User: The target is endonuclease I from Hyphomicrobiales, possibly a single domain: MLSTWSRIQESLFRRAAHPGSYNEAKRLLYNQLDDSASLYCGCTLDLRARTFDATDCGYVPRNDNDRAKRVEVEHVVPAFWLDKFHTGPTCWIKADACGSARECCLANDARFRDAHNDLVNLYPAIGELNGDRSNLPYGQIDGEARVYGQCDFEIDANLDLAEPRDDVRGDIARVYFYMSAAYGLTFPADLKAMLDEWNASDPVSPSEVTRNDNIRAVQGHANDLVSK

The starting nanobody is: QVQLQESGGGLVQTGGSLRLSCKASGRTIDIFRMAWSRQAPGKQREFVASISRSDGRTYYSGSVKGRFTVSRDNAKETVYLQMNDLKPEDSAVYYCAARNIFRIKATADEYDYWGRGTQVTVSS

The predicted pose of the binder on its target:
Amino acid sequence: MLSTWSRIQESLFRRAAHPGSYNEAKRLLYNQLDDSASLYCGCTLDLRARTFDATDCGYVPRNDNDRAKRVEVEHVVPAFWLDKFHTGPTCWIKADACGSARECCLANDARFRDAHNDLVNLYPAIGELNGDRSNLPYGQIDGEARVYGQCDFEIDANLDLAEPRDDVRGDIARVYFYMSAAYGLTFPADLKAMLDEWNASDPVSPSEVTRNDNIRAVQGHANDLVSK
Amino acid sequence: QVQLQESGGGLVQTGGSLRLSCKASGRTIDIFRMAWSRQAPGKQREFVASISRSDGRTYYSGSVKGRFTVSRDNAKETVYLQMNDLKPEDSAVYYCAARNIFRIKATADEYDYWGRGTQVTVSS
């Protein structure tokens, strides 16, 4: 006969298959994961303290702004694209009962909510770069203009592209493929082709495996492309 | 597949104003960078203005900067070109163009979809 405590533990595990809210997903990221470097600049990160060291990565803010001084949570597949790349009915509709289009998706669409809060898609980033990336597609940008000091992250507003550093391109590609399979997303052909190239040229790293194992421990599932 | 339809062209005197509209159908413009180009008889088509998809930044050719304003209204699936202080050299067929931002290998001046154009004629 199972104890009352054992039944409570089983019920809690079954219910915690996804973080229950975005605030809970962020809390789990900051308190339970151990990412040691910020996504776009690779700055040494203290995830528990939500701080980073700009000197070891050479990051210099483009502007004097408060977002340049803090860590934020980046959606690698942006929230807008979680609806836009899905072939089902859109939830991205502003309404008085729920607020912005994003808030309405979170309120009314369980698939969107699960995708939005999935830790596989959430990375710590410097706030300025999170904001400047916005929901731009990733791409490759020819040229040498770095506007964040030595940080190897480029934005081209004329192309509407963001170019991440080489070291995270495979990580990003594997996140996209996971999100496609898990949540029924269909990416445009040029994007998919580039992500295939990134996956092939930047193989799974030890830090990526460690992150994936920590995610599995916390939310009960993770990215199976990483353990291969 | 997006279809683009320009309107608002016509005759106007030097110093006058016109507002061009470009209505999109078939797909929403919220994934497109939008642009205006123009072509006068016997001349190559030239860039006039563009507006980025993501942050609404605008770009203008030197010949129209300060006189023309491009804008977009994604809810109406429409892009506008407000043309002020028109000059005879602004006479041309004006074309609306769109590039899918997920054509990530495209150059800044490549566009995939073009309207049929609208004539603007500025009399002296």

How does it sit?

Advisor: Every structure and effect here is a model's prediction, plausible but unmeasured. Numbering is sequential along each chain, not by antibody convention.

The binder's CDR3 lays I101, F102 and I104 across a largely hydrophobic target surface that includes W81, F85, P137, P188, L191 and M194. In CDR1, D30 and R33 form salt bridges with the target's K84 and D160, respectively, while CDR2 reaches the target's N135 and the stretch from A157 to D160.

User: What does the binder mutation A108E do?

Advisor: A108, in CDR3, only grazes the target's N158 and L159. The mutant is predicted to bind worse. It has no reliable placement on the target, so contacts cannot explain why.

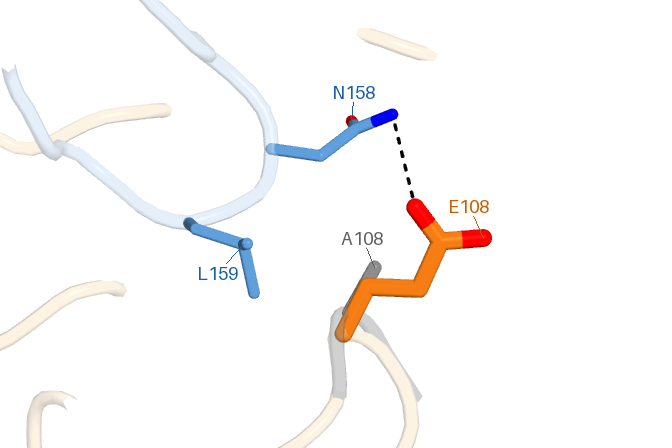
A108E beside the target's N158 and L159, with the old side chain gray, the new one orange and target residues blue. Dashes in these pictures mark polar contacts in a single prediction; a bond that most other predictions lack is treated as absent in the text.

User: And I104L/A108E?

Advisor: Besides position 108, this changes I104, which rests against the target's P137, L161, D190 and M194. The calculation disfavors the pair. E108 meets N158, while L104 touches only L191 and M194, so leucine's different branching may suit this surface less well.

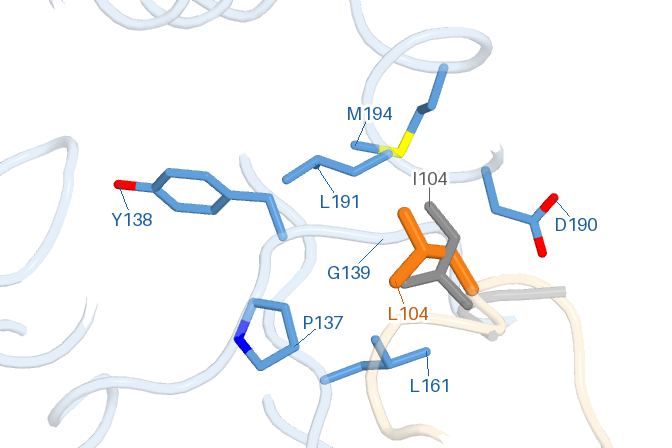
I104L near the target's P137, L161, D190, L191 and M194.

User: What about S52R, in CDR2?

Advisor: S52 scarcely reaches the target's A157 and D160. Arginine is predicted to strengthen binding, and this becomes the working design. R52 lies against L136 and forms a salt bridge with D160. That added charge pairing probably outweighs the contacts the binder's R33 loses with N158.

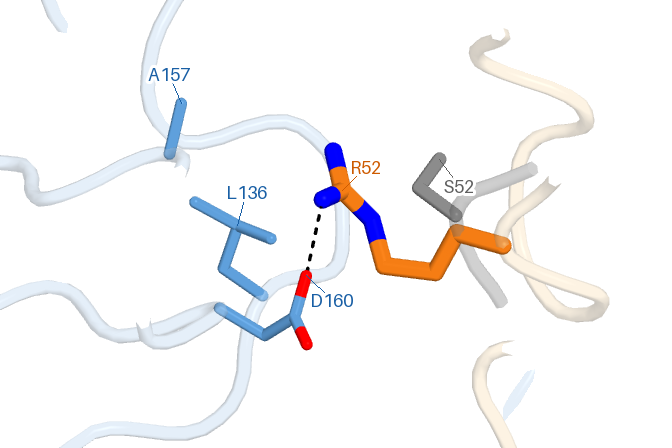
S52R near the target's L136, A157 and D160, with the old binder laid onto the new pose.

User: How does S54D/I104L compare with that?

Advisor: In the working design, S54 touches the target's F80 and W81 and hydrogen-bonds to N135, while I104 contacts D190, L191 and M194. The mutant is predicted to bind worse. D54 still bonds to N135, but the binder shifts and L104 merely brushes D190. Lost hydrophobic contact is a plausible cause, though either mutation could be responsible.

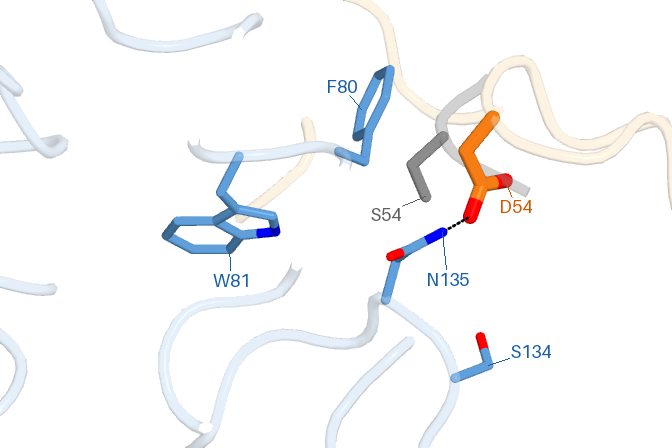
S54D near the target's F80, W81, S134 and N135.

User: What happens with R52K/R99I?

Advisor: Both arginines form salt bridges with the target's D160. R52 also touches L136, and R99, in CDR3, hydrogen-bonds to the backbone of N158. Predicted binding is far worse, with no dependable pose. Isoleucine cannot make those polar contacts and lysine may be an imperfect substitute, but their effects cannot be separated.

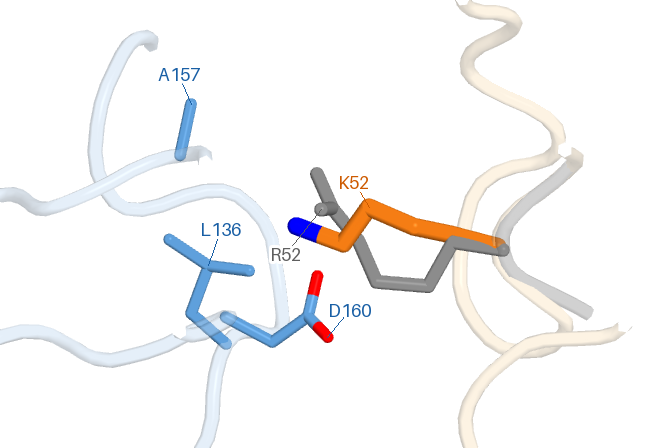
R52K near the target's L136, A157 and D160, with the mutant laid onto the earlier design's pose.

User: And reversing a charge with R53E?

Advisor: R53 leans on the target's F80, close to the similarly charged K84. The calculation strongly disfavors the reversal. E53 does form a salt bridge with K84, but the binder's D30 and I31 lose contacts with F80, W81 and K84. The new bridge seems to come at the expense of CDR1's fit.

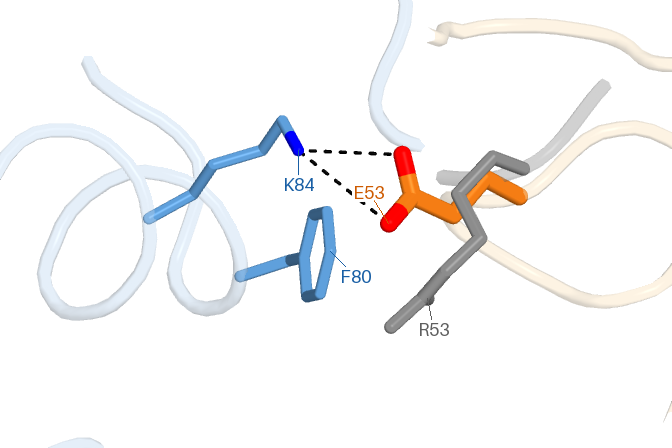
R53E beside the target's F80 and K84.

User: What about F102L/A108E?

Advisor: F102 sits among the target's W81, F85, P137, P188 and L191, and A108 now touches N158. This mutant is predicted to bind better, so both mutations enter the working design. L102 keeps those partners except L191, E108 just skims L159, and the binder's I31 gains contact with F80 and K84. A smaller hydrophobe may settle more easily here, although leucine's own contribution is not isolated.

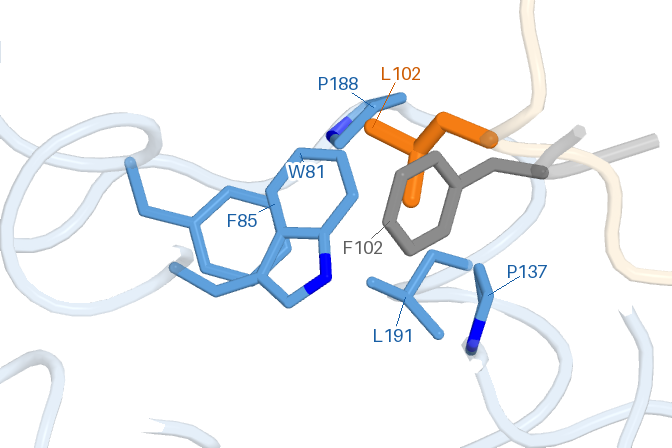
F102L among the target's W81, F85, P137, P188 and L191.

User: From there, what does R99E/L102F do?

Advisor: R99 bonds to the target's N158 backbone, touches L159 and pairs with D160, while L102 contacts W81, F85, P137 and P188. The mutations are predicted to weaken binding sharply, and no trustworthy pose emerges. Since earlier designs accommodate F102, repulsion between E99 and D160 is the likelier cause.

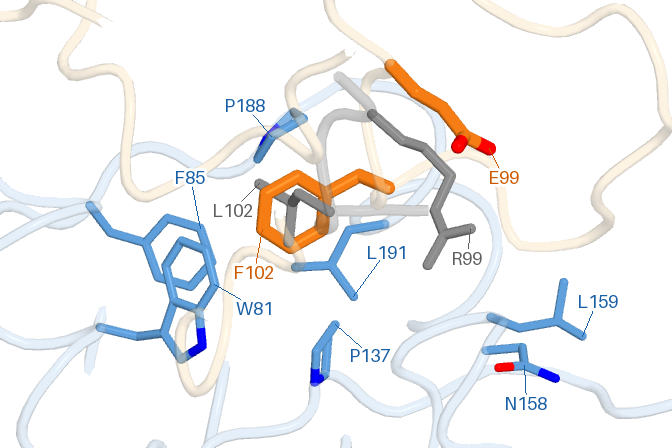
L102F and R99E near the target's W81, F85, P137, N158 and L159.

User: And R33I/L102E?

Advisor: L102 occupies that hydrophobic patch, while R33 bonds to the target's backbone at A157 and N158 and pairs with D160. The mutant is heavily disfavored by the calculation. The model cannot place it with confidence. Removing a salt bridge and pushing a charge among nonpolar side chains could each be costly.

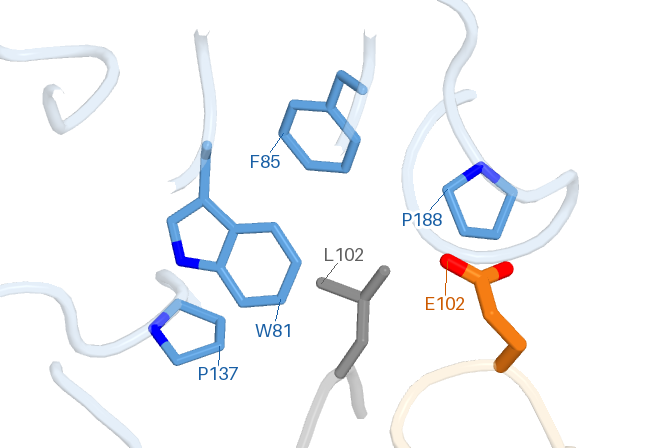
L102E near the target's W81, F85, P137 and P188, with the mutant laid onto the earlier design's pose.

User: What does S54T do?

Advisor: S54 touches the target's F80 and hydrogen-bonds to N135. Threonine is predicted to bind worse. It keeps both contacts and adds a hydrogen bond to N135 through its backbone, so the contacts leave the decline unexplained.

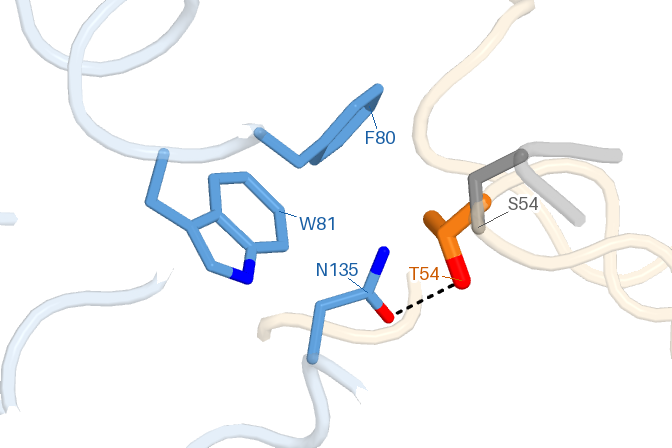
S54T beside the target's F80, W81 and N135.

User: How about D30E/S54N?

Advisor: D30 rests on the target's F80 and pairs with K84, and S54 meets F80 and N135. Predicted binding is essentially unchanged, and the working design stays. E30 touches F80 and K84 without the salt bridge, N54 preserves serine's contacts, and the binder's R52 gains a hydrogen bond to N135. Gains and losses may cancel.

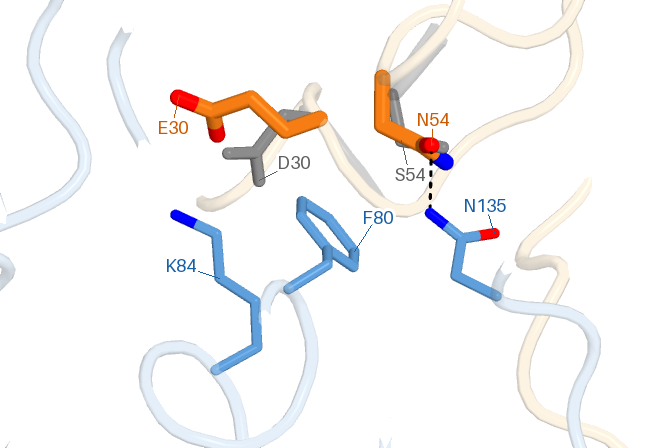
D30E and S54N near the target's F80, K84 and N135.

User: What about S50I?

Advisor: S50, in CDR2, makes only glancing contact with the target's N158. Isoleucine is predicted to weaken binding greatly. I50 finds no lasting partner, and nearby contacts rearrange, with the binder's A106 leaving L159. Its bulk might disturb the binder's loops, but the contacts hardly account for so large a drop.

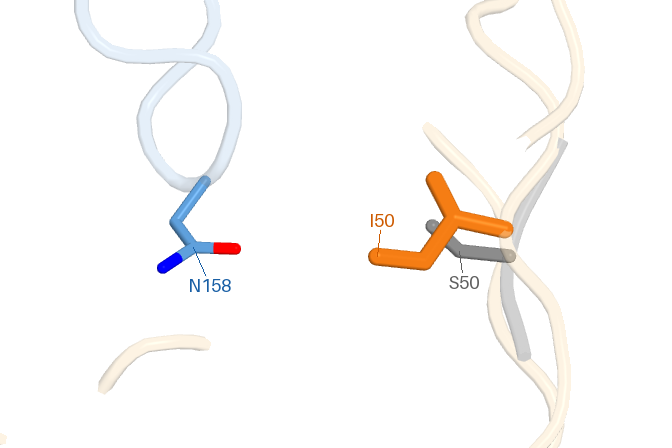
S50I near the target's N158.

User: And L102Y/D109T?

Advisor: L102 contacts the target's W81, F85, P137 and P188, while D109 lightly brushes N158 and L159. The calculation disfavors this mutant. Y102 loses P137, T109 has no consistent contact, and the binder's D55 loses its hydrogen bond to S134. A larger, more polar side chain may fit the patch less well, though D109T could contribute.

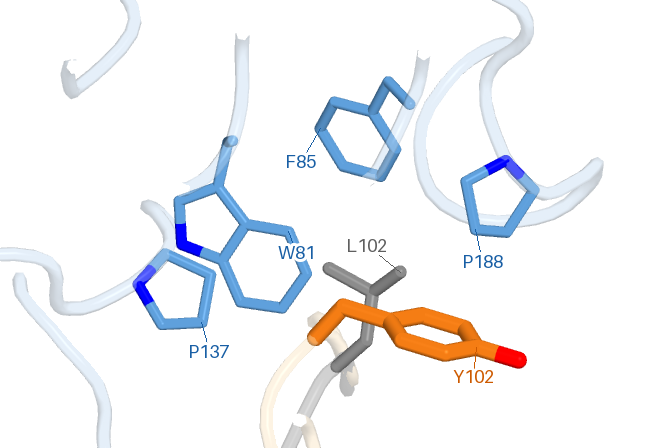
L102Y among the target's W81, F85, P137 and P188.

User: What does I31T/K105L do?

Advisor: I31 lies against the target's F80, W81 and K84, and K105 hovers at the edge of Q140, D142 and L161. The pair is favored by the calculation and joins the working design. T31 keeps the same partners, and L105 rests on D190. The binder's I101 and I104 gain contact with P137, and R57 bonds to the D132 backbone, although R99 loses its salt bridge. CDR3 may be seated better, but neither mutation can take sole credit.

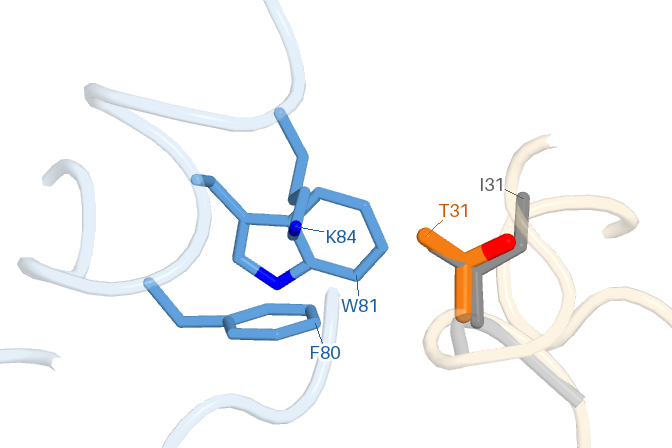
I31T beside the target's F80, W81 and K84.

User: And S54M?

Advisor: S54 still touches the target's F80 and hydrogen-bonds to N135. With methionine, the design is predicted to bind worse. M54 touches both but lacks the hydrogen bond, and the binder's D55 loses its bond to S134. Since threonine keeps the N135 bond and also falls short, shape probably matters here as well.

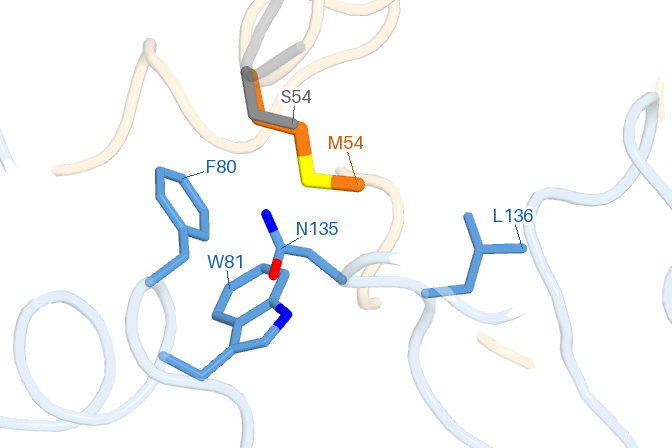
S54M near the target's F80, W81, N135 and L136.

User: Which design comes out best overall?

Advisor: The one carrying I31T/S52R/F102L/K105L/A108E, which has a confidently modelled interface and is predicted to bind far better than the start: QVQLQESGGGLVQTGGSLRLSCKASGRTIDTFRMAWSRQAPGKQREFVASIRRSDGRTYYSGSVKGRFTVSRDNAKETVYLQMNDLKPEDSAVYYCAARNILRILATEDEYDYWGRGTQVTVSS

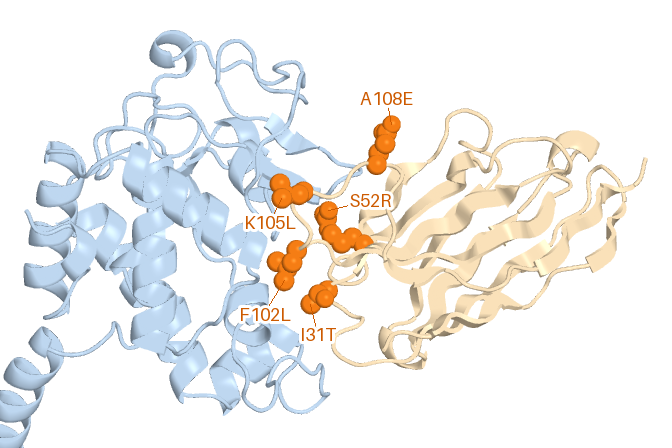
The final complex, with the target pale blue, the binder pale orange and side chains that differ from the start as orange spheres.

User: So what does this target want from a binder?

Advisor: The predictions favor hydrophobic CDR3 side chains across the target's surface from W81 and F85 through P137 to L191 and M194, with isoleucine at binder positions 101 and 104 and leucine at 102. They also favor arginines at 33, 52 and 99 facing the target's A157 to D160 loop and strand, where the acidic D160 offers a charge partner.

Around the target's F80, K84 and N135, the favored binder has D30, T31, R53 and a small, neutral hydrogen-bonding residue at 54, serine or possibly asparagine. L105 and E108 are supported only in combination with other mutations.

The calculations argue against glutamate at 53, isoleucine at 50, and threonine or methionine at 54. Less certainly, because these come in paired mutations, they discourage replacing the arginines facing D160, leucine at 104, and glutamate or tyrosine at 102.